Engineer: The target is a DUF3892 domain-containing protein from Bacillales: MMNNERERFIAAQRNGDGDLTKFQTSSGRVLDYQQALQEVQSGSIAGVNVFKGKDDEMYIRGDADGDPTNNLDQLPQF

The starting binder is a nanobody: EVKLVESGGGLVQPGGSLRLSCAASGGTSSYILAGWYRQTPGKQRDLVADIDDTGSTNYGDSVKGRFTISRDNTKNTVYLQMNSLKPEDTAVYYCARKVNVRSGGYKTLASYWGQGTQVTVSS

This is the structural model for those sequences.
């Protein structure tokens, strides 16, 4: 069913320096970084996880499972 | 803007070892995440290993137990020690750093990439 195939990030928006600022999901939703973080923490997005830096902030990274489509830097731009 | 320069690649026989280095210059020494990726022709870059700013490491399943990521903050350098190399480890290896930036009050991650260093494992 739909929930067994979690959404994935399929595209990313970047600023003028190339930094990831927004994500598009497979259902067509557009999330800023904080919204995307919440979705990943809730388990709604496949192929990615969150980690906490020394600044006590949470960040999104791709899973290290050998699937290169999890590499957020390689997402097409929208 | 940071510049990342990889070194230490080369040709090595199966079972051999290489140590890759990724030195950063250009004014930023800080990062939230630093990592190594590899790419073979016709494929996208694959995460090999990363290390966060707390020192916690993460490895891809195909390299776990053989590769070790480490850092020397006094040299602003991240390393990948590759042991027990196999022909399937042949790839261009890229280092990357992810840095927290804010744009218009929103948190974003900046990604900086090196130019790549070739690793070839062949008899």
């Amino acid at each position: 069913m739909m929930n067994n195939e979690r959404e994935r990030f399929i595209a990313a928006q970047r600023n003028g320096d190339g930094d990831l600022t927004k994500f598009q999901t497979s259902s067509g939703r557009v999330l800023d970084y904080q919204q995307a973080l919440q979705e990943v923490q809730s388990g709604s997005i496949a192929g990615v996880n969150v980690f906490k830096g020394k600044d006590d902030e949470m960040y999104i990274r791709g899973d290290a499972d050998g699937d290169p489509t999890n590499n957020l830097d390689q997402l097409p731009q929208f | 803007e940071v510049k990342l320069v990889e070194s230490g690649g080369g040709l090595v026989q199966p079972g051999g070892s290489l140590r890759l280095s990724c030195a950063a210059s250009g004014g930023t020494s800080s990062y939230i995440l630093a990592g190594w990726y590899r790419q073979t022709p016709g494929k996208q870059r694959d995460l090999v290993a990363d290390i966060d700013d707390t020192g916690s490491t993460n490895y891809g399943d195909s390299v776990k137990g053989r590769f070790t990521i480490s850092r020397d903050n006094t040299k602003n350098t991240v390393y990948l020690q590759m042991n027990s190399l196999k022909p399937e480890d042949t790839a261009v290896y890229y280092c990357a750093r992810k840095v927290n930036v804010r744009s218009g009050g929103y948190k974003t991650l900046a990604s900086y990439w090196g130019q790549g260093t070739q690793v070839t494992v062949s008899s």

With each chain numbered sequentially, rather than by an antibody scheme, how does it sit?

Analyst: All structures and binding changes here come from a model's assessment of each predicted interface, not from measurement. The binder's CDR1 lays Ile32 and Leu33 against target Phe51. In CDR2, Asp50 pairs with target Arg61, and Asp53 rests on target Gly53 and Lys54. CDR3 spans target Asp19, Tyr59 and Asp73, while the framework meets target Ala64, Pro68 and Gln74.

Engineer: What does A110R do in CDR3?

Analyst: Computed binding goes up sharply, and this mutant becomes the running best. Alanine only touches target Asp19, whereas arginine lies against both Asp17 and Asp19 and forms salt bridges with them. A long, positive side chain appears to suit this acidic loop.

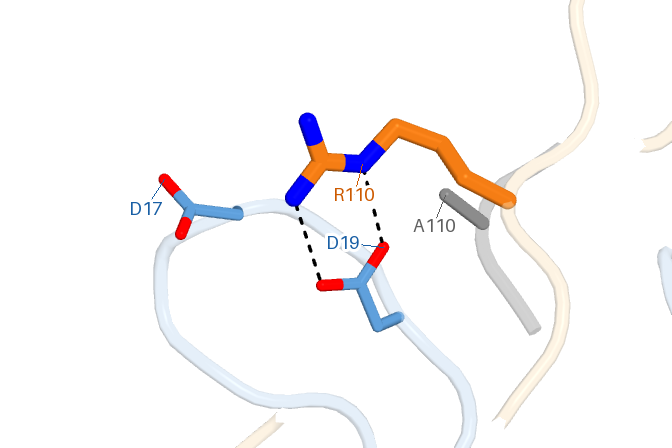
A110R beside target Asp17 and Asp19, with the old side chain gray, the new one orange and target residues blue. In every panel, a dashed line is a polar contact in that particular model; a bond that most other predictions lack is treated as absent in the text.

Engineer: And T54H+N100A on top of that?

Analyst: Computed binding goes up, so both changes are kept. In CDR2, Thr54 hardly reaches the target, but histidine hydrogen-bonds to the backbone of target Lys52 and rests on Gly53 and Lys54. In CDR3, Ala100 gives up asparagine's hydrogen bonds to target Asp55 and Tyr59 while still touching that ring. The histidine's fit may explain the gain, but neither change is tested alone.

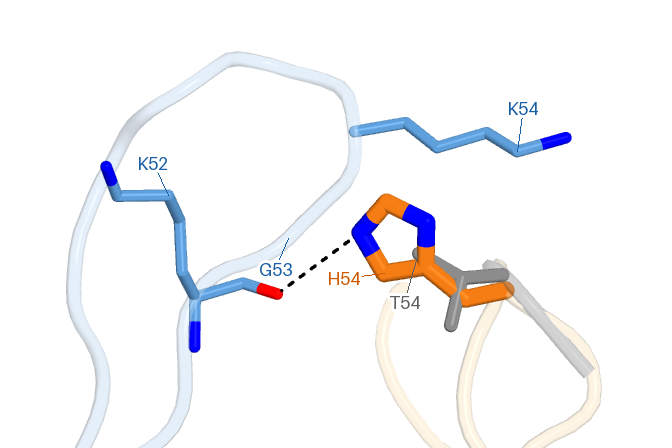
T54H beside target Lys52, Gly53 and Lys54.

Engineer: What about R110K?

Analyst: Computed binding goes down, and arginine stays. Lysine hydrogen-bonds to the backbone of target Asp17 but loses both salt bridges. Charge alone seems insufficient, perhaps because arginine's broad tip spans two carboxylates more readily.

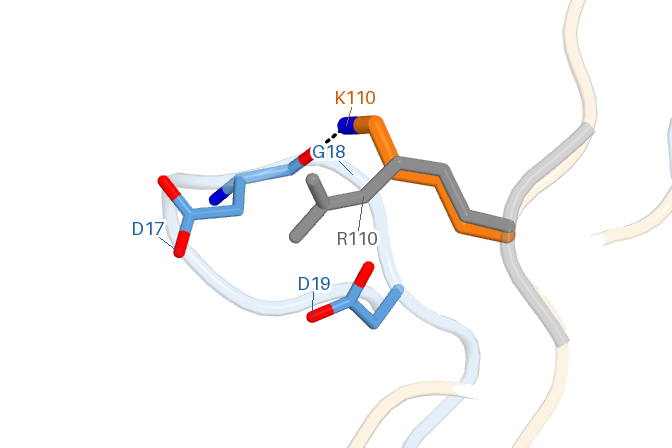
R110K with target Asp17, Gly18 and Asp19.

Engineer: How does K98H fare, also in CDR3?

Analyst: Computed binding holds about level, so the change is not kept. Lysine's salt bridge to target Asp73 gives way to a glancing contact, and binder Trp113 loses its hydrogen bond there. That bridge appears dispensable.

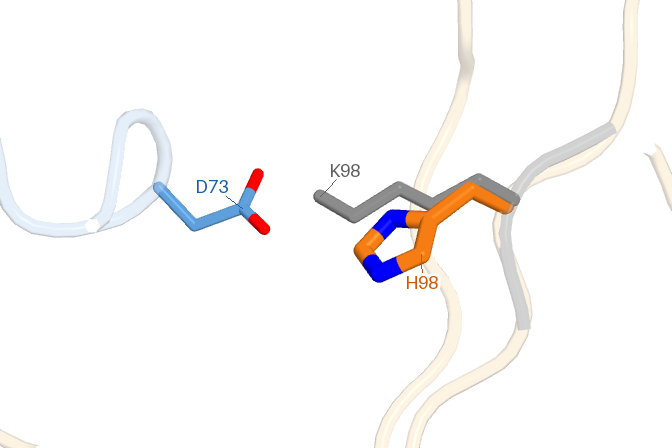
K98H next to target Asp73.

Engineer: And D52M in CDR2?

Analyst: There is little movement in computed binding, and the running best stands. Methionine lies on target Phe51 as aspartate does. Binder Ile32 and His54 lose contact with target Gly53, which might offset any benefit of a greasier side chain.

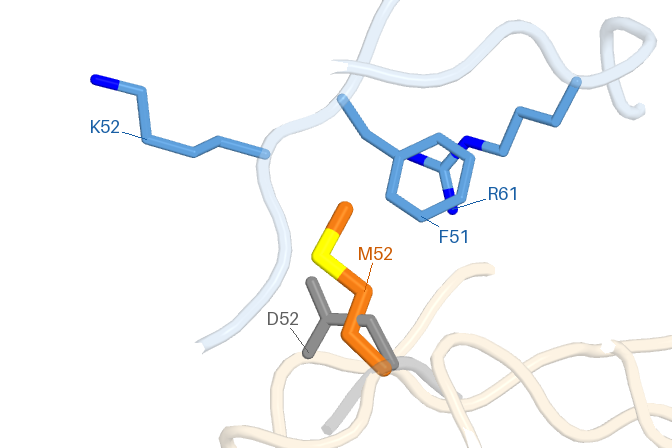
D52M with target Phe51, Lys52 and Arg61.

Engineer: What happens with D53N+H54N?

Analyst: Computed binding goes down, and the pair is dropped. Both asparagines hydrogen-bond to the target backbone, but Asn54 lacks histidine's packing against target Gly53 and Lys54. Asn53 also removes a negative charge near that lysine. Either change could be responsible.

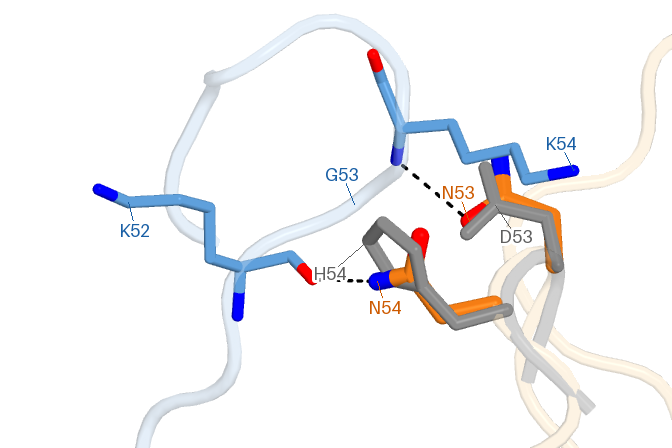
D53N+H54N along target Lys52, Gly53 and Lys54.

Engineer: And H54D+S111R?

Analyst: This mutant lowers computed binding and is set aside. Unlike histidine, Asp54 finds no stable contact. In CDR3, Arg111 replaces serine's hydrogen bond to target Asp73 with a salt bridge and adds a backbone bond to target Gly18, but it approaches the positive target Arg14. Lost packing, repulsion or both may outweigh the new bonds.

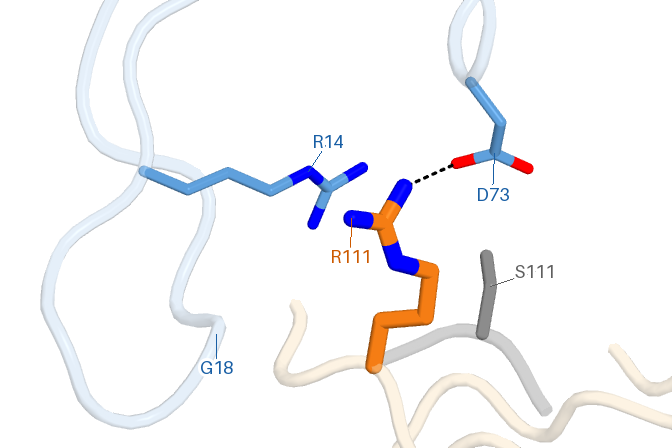
S111R among target Arg14, Gly18 and Asp73.

Engineer: What does S103R do in CDR3?

Analyst: Computed binding stays about the same, so serine remains. A hydrogen bond to target Asn15 is exchanged for a salt bridge with target Asp17. Binder Arg110 already engages that aspartate, so a second arginine may add little.

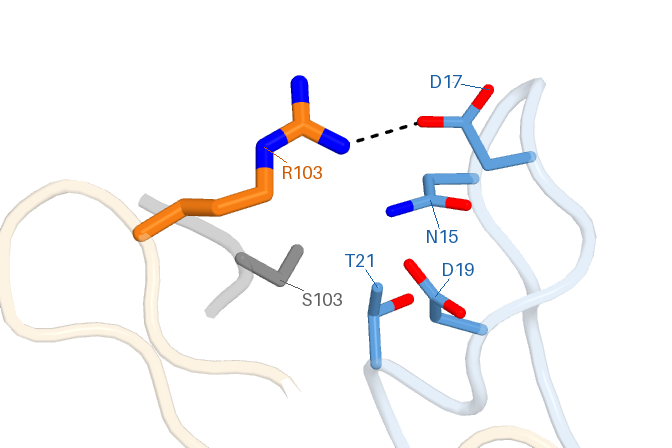
S103R near target Asn15, Asp17 and Asp19.

Engineer: And Y106F, further along the loop?

Analyst: It leaves computed binding essentially unchanged and is not carried forward. Either ring rests against target Gln34, suggesting that the hydroxyl contributes little.

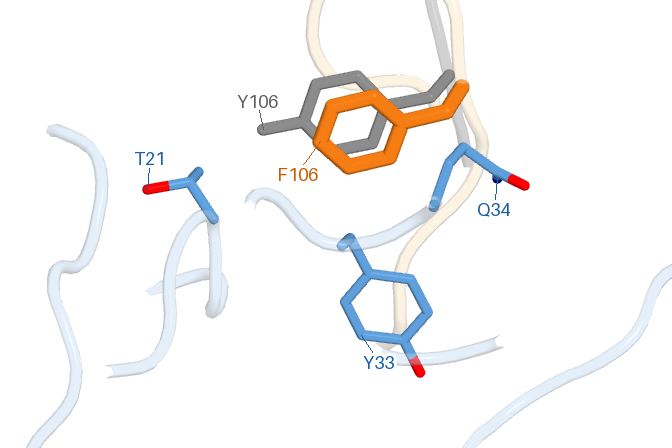
Y106F with target Thr21, Tyr33 and Gln34.

Engineer: How about A100V?

Analyst: Computed binding is steady, and alanine stays. Valine touches target Tyr59 just as alanine does, so the extra bulk seems tolerated without finding a new partner.

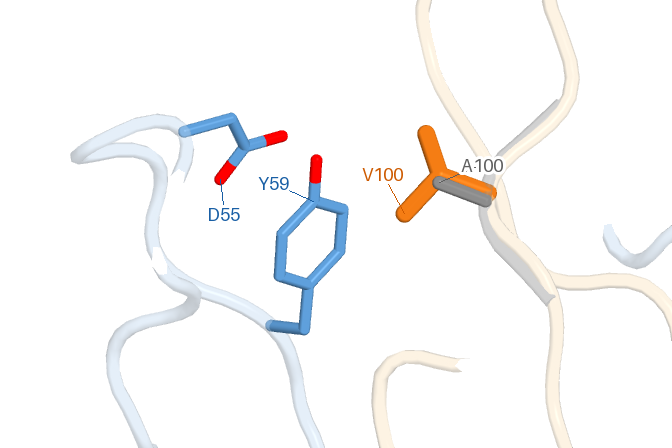
A100V beside target Asp55 and Tyr59.

Engineer: What comes of K107H+T108S in CDR3?

Analyst: Computed binding hardly shifts, and neither change is kept. Lysine's salt bridge to target Asp55 goes, while histidine meets target Tyr33 and Tyr59 and hydrogen-bonds to Gln34 and the Met58 backbone. Binder Ser108 preserves threonine's bond to the backbone of target Leu20. It looks like an even trade.

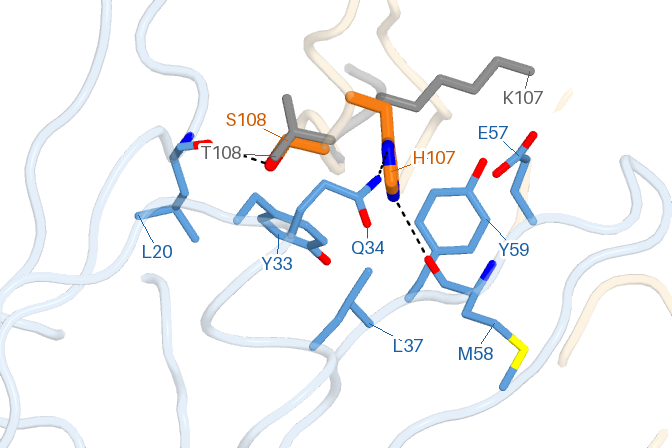
K107H+T108S with target Leu20, Tyr33, Gln34, Met58 and Tyr59.

Engineer: And I32M+A100M, across CDR1 and CDR3?

Analyst: Computed binding goes down steeply, so the running best stands. Met32 keeps isoleucine's contacts and also reaches target Lys54 and Asp55, while Met100 stays on target Tyr59. However, binder Asp53 loses its packing on target Gly53, and binder His54 on target Lys54. The longer side chains may displace CDR2, though their effects cannot be separated.

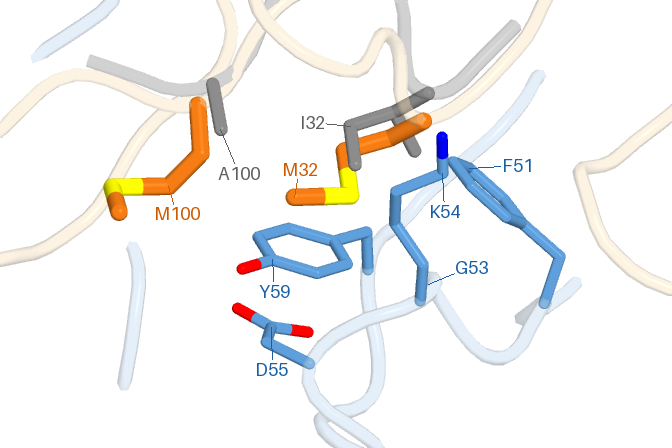
I32M+A100M with target Phe51, Gly53, Lys54, Asp55 and Tyr59.

Engineer: What about D53S?

Analyst: Computed binding falls a long way, and aspartate stays. Serine still bonds to the backbone of target Lys54 but no longer lies against Gly53, and binder His54 slips off that lysine. Aspartate's shape, and possibly its charge, seems to help seat this loop.

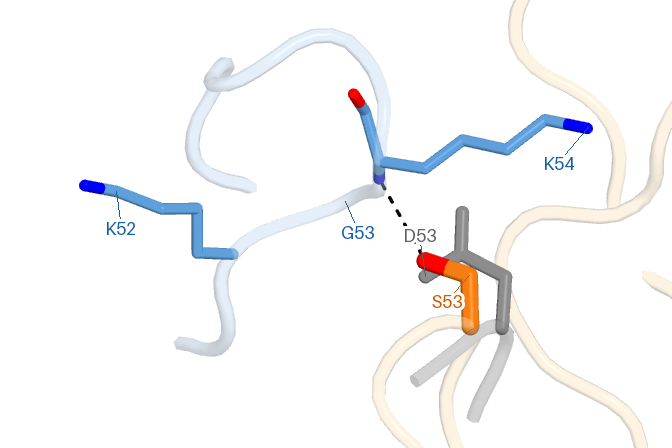
D53S beside target Lys52, Gly53 and Lys54.

Engineer: And D53Q+A100I?

Analyst: There is a large drop in computed binding, and both are discarded. Gln53 still contacts target Gly53 and Lys54, but it is longer and uncharged, and binder His54 loses its bond to the target Lys52 backbone. Ile100 touches target Asp55 as well as Tyr59. A cost from replacing aspartate would fit D53S, but isoleucine may contribute.

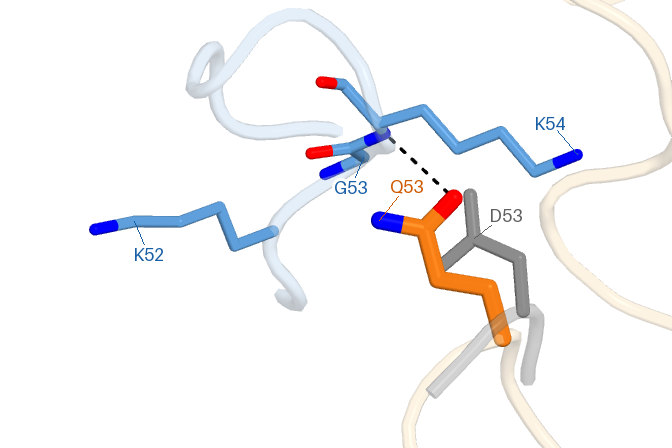
D53Q beside target Lys52, Gly53 and Lys54.

Engineer: How does I32T+L109I fare?

Analyst: Computed binding goes down, so neither is retained. Thr32 keeps target Phe51 and Gly53 but loses Tyr59, which CDR3 position 109 touches as either leucine or isoleucine. Reduced hydrophobic cover at binder position 32 is a plausible cause, though not an isolated one.

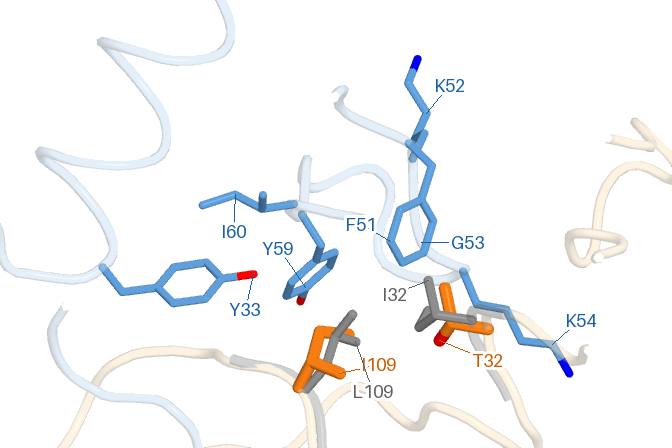
I32T+L109I with target Tyr33, Phe51, Gly53 and Tyr59.

Engineer: What does D52L do?

Analyst: Computed binding goes up, making this the running best. Leucine takes aspartate's place on target Phe51, and framework Asp46 gains contact with target Pro68. Since methionine brings no gain, leucine's branched shape may matter beyond its hydrophobicity, but the contacts do not settle this.

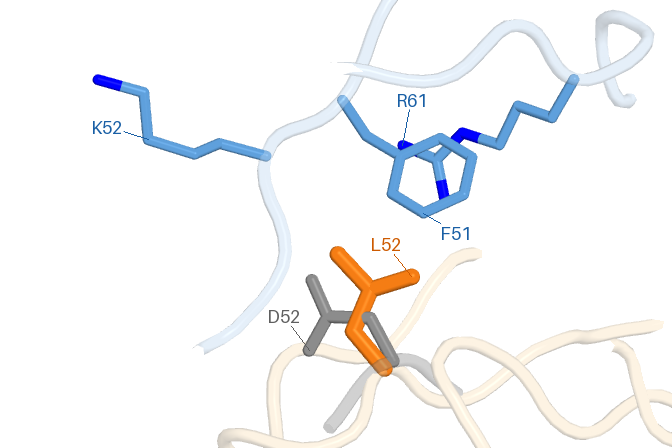
D52L with target Phe51, Lys52 and Arg61.

Engineer: And T108S alone, on that design?

Analyst: Computed binding is about unchanged, and threonine stays. Serine loses contact with target Asp19 and Tyr33 but keeps the bond to the Leu20 backbone, so threonine's methyl appears to matter little.

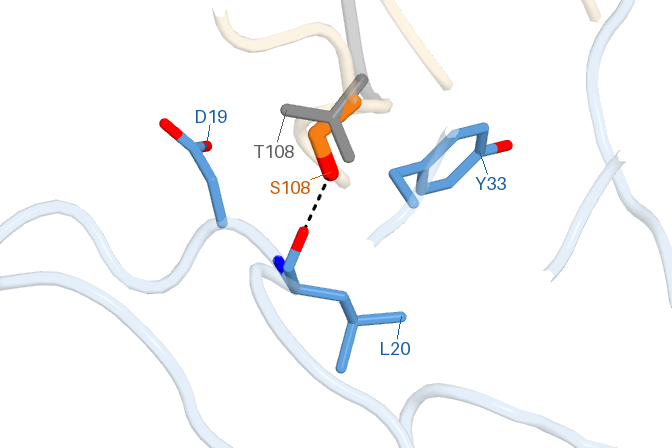
T108S near target Asp19, Leu20 and Tyr33.

Engineer: What about S111Q?

Analyst: Computed binding goes down, and serine is retained. Glutamine also hydrogen-bonds to target Asp73, but binder Gln44 loses its bond to the target Gln74 backbone, and binder Asp46 leaves target Gly66 and Pro68. The larger side chain may shift how the framework sits.

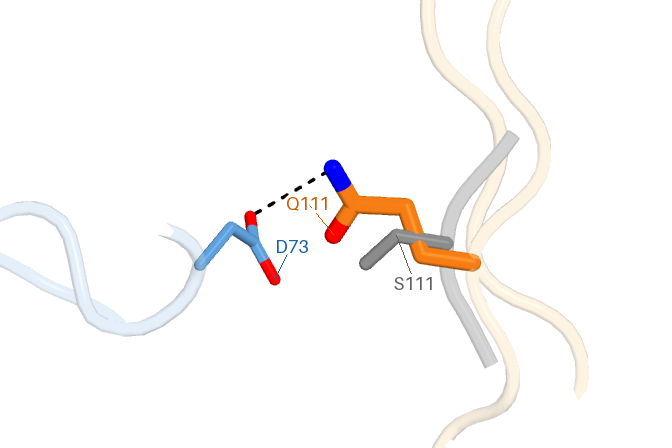
S111Q next to target Asp73.

Engineer: Which design ranks highest overall?

Analyst: The one carrying D52L+T54H+N100A+A110R. Its computed binding is far above the start's, with moderate confidence in the predicted interface. Its sequence is: EVKLVESGGGLVQPGGSLRLSCAASGGTSSYILAGWYRQTPGKQRDLVADILDHGSTNYGDSVKGRFTISRDNTKNTVYLQMNSLKPEDTAVYYCARKVAVRSGGYKTLRSYWGQGTQVTVSS

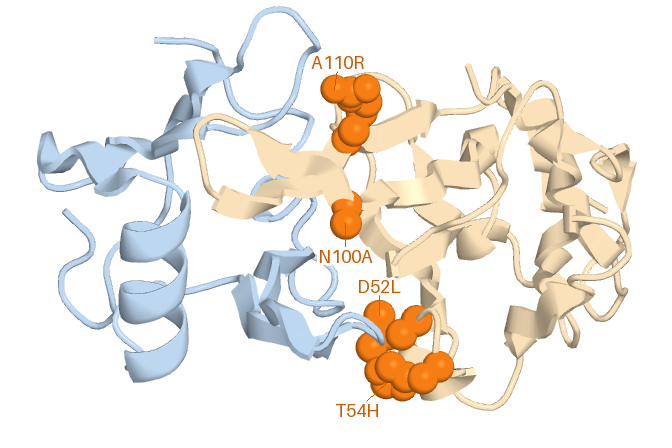
The final complex, with the target pale blue, the binder pale orange and side chains that differ from the start as orange spheres.

Engineer: What does this target want from a binder?

Analyst: The predictions favor arginine at binder position 110, bridging target Asp17 and Asp19. In CDR2 they favor Leu52, Asp53 and His54 along the target stretch from Phe51 to Lys54. Binder Ile32 and a small residue at 100, alanine or valine, suit target Tyr59, and a compact Ser111 suits target Asp73. The support for binder Ile32 and His54 comes only from paired changes. Binder positions 98, 103 and 106 to 108 tolerate the changes tried.

On the binder, the predictions argue against lysine at 110, replacing Asp53, long side chains at 111, and methionines at 32 and 100 together. A larger side chain can gain contacts of its own while its neighbours lose theirs, so the fit of the whole loop needs checking.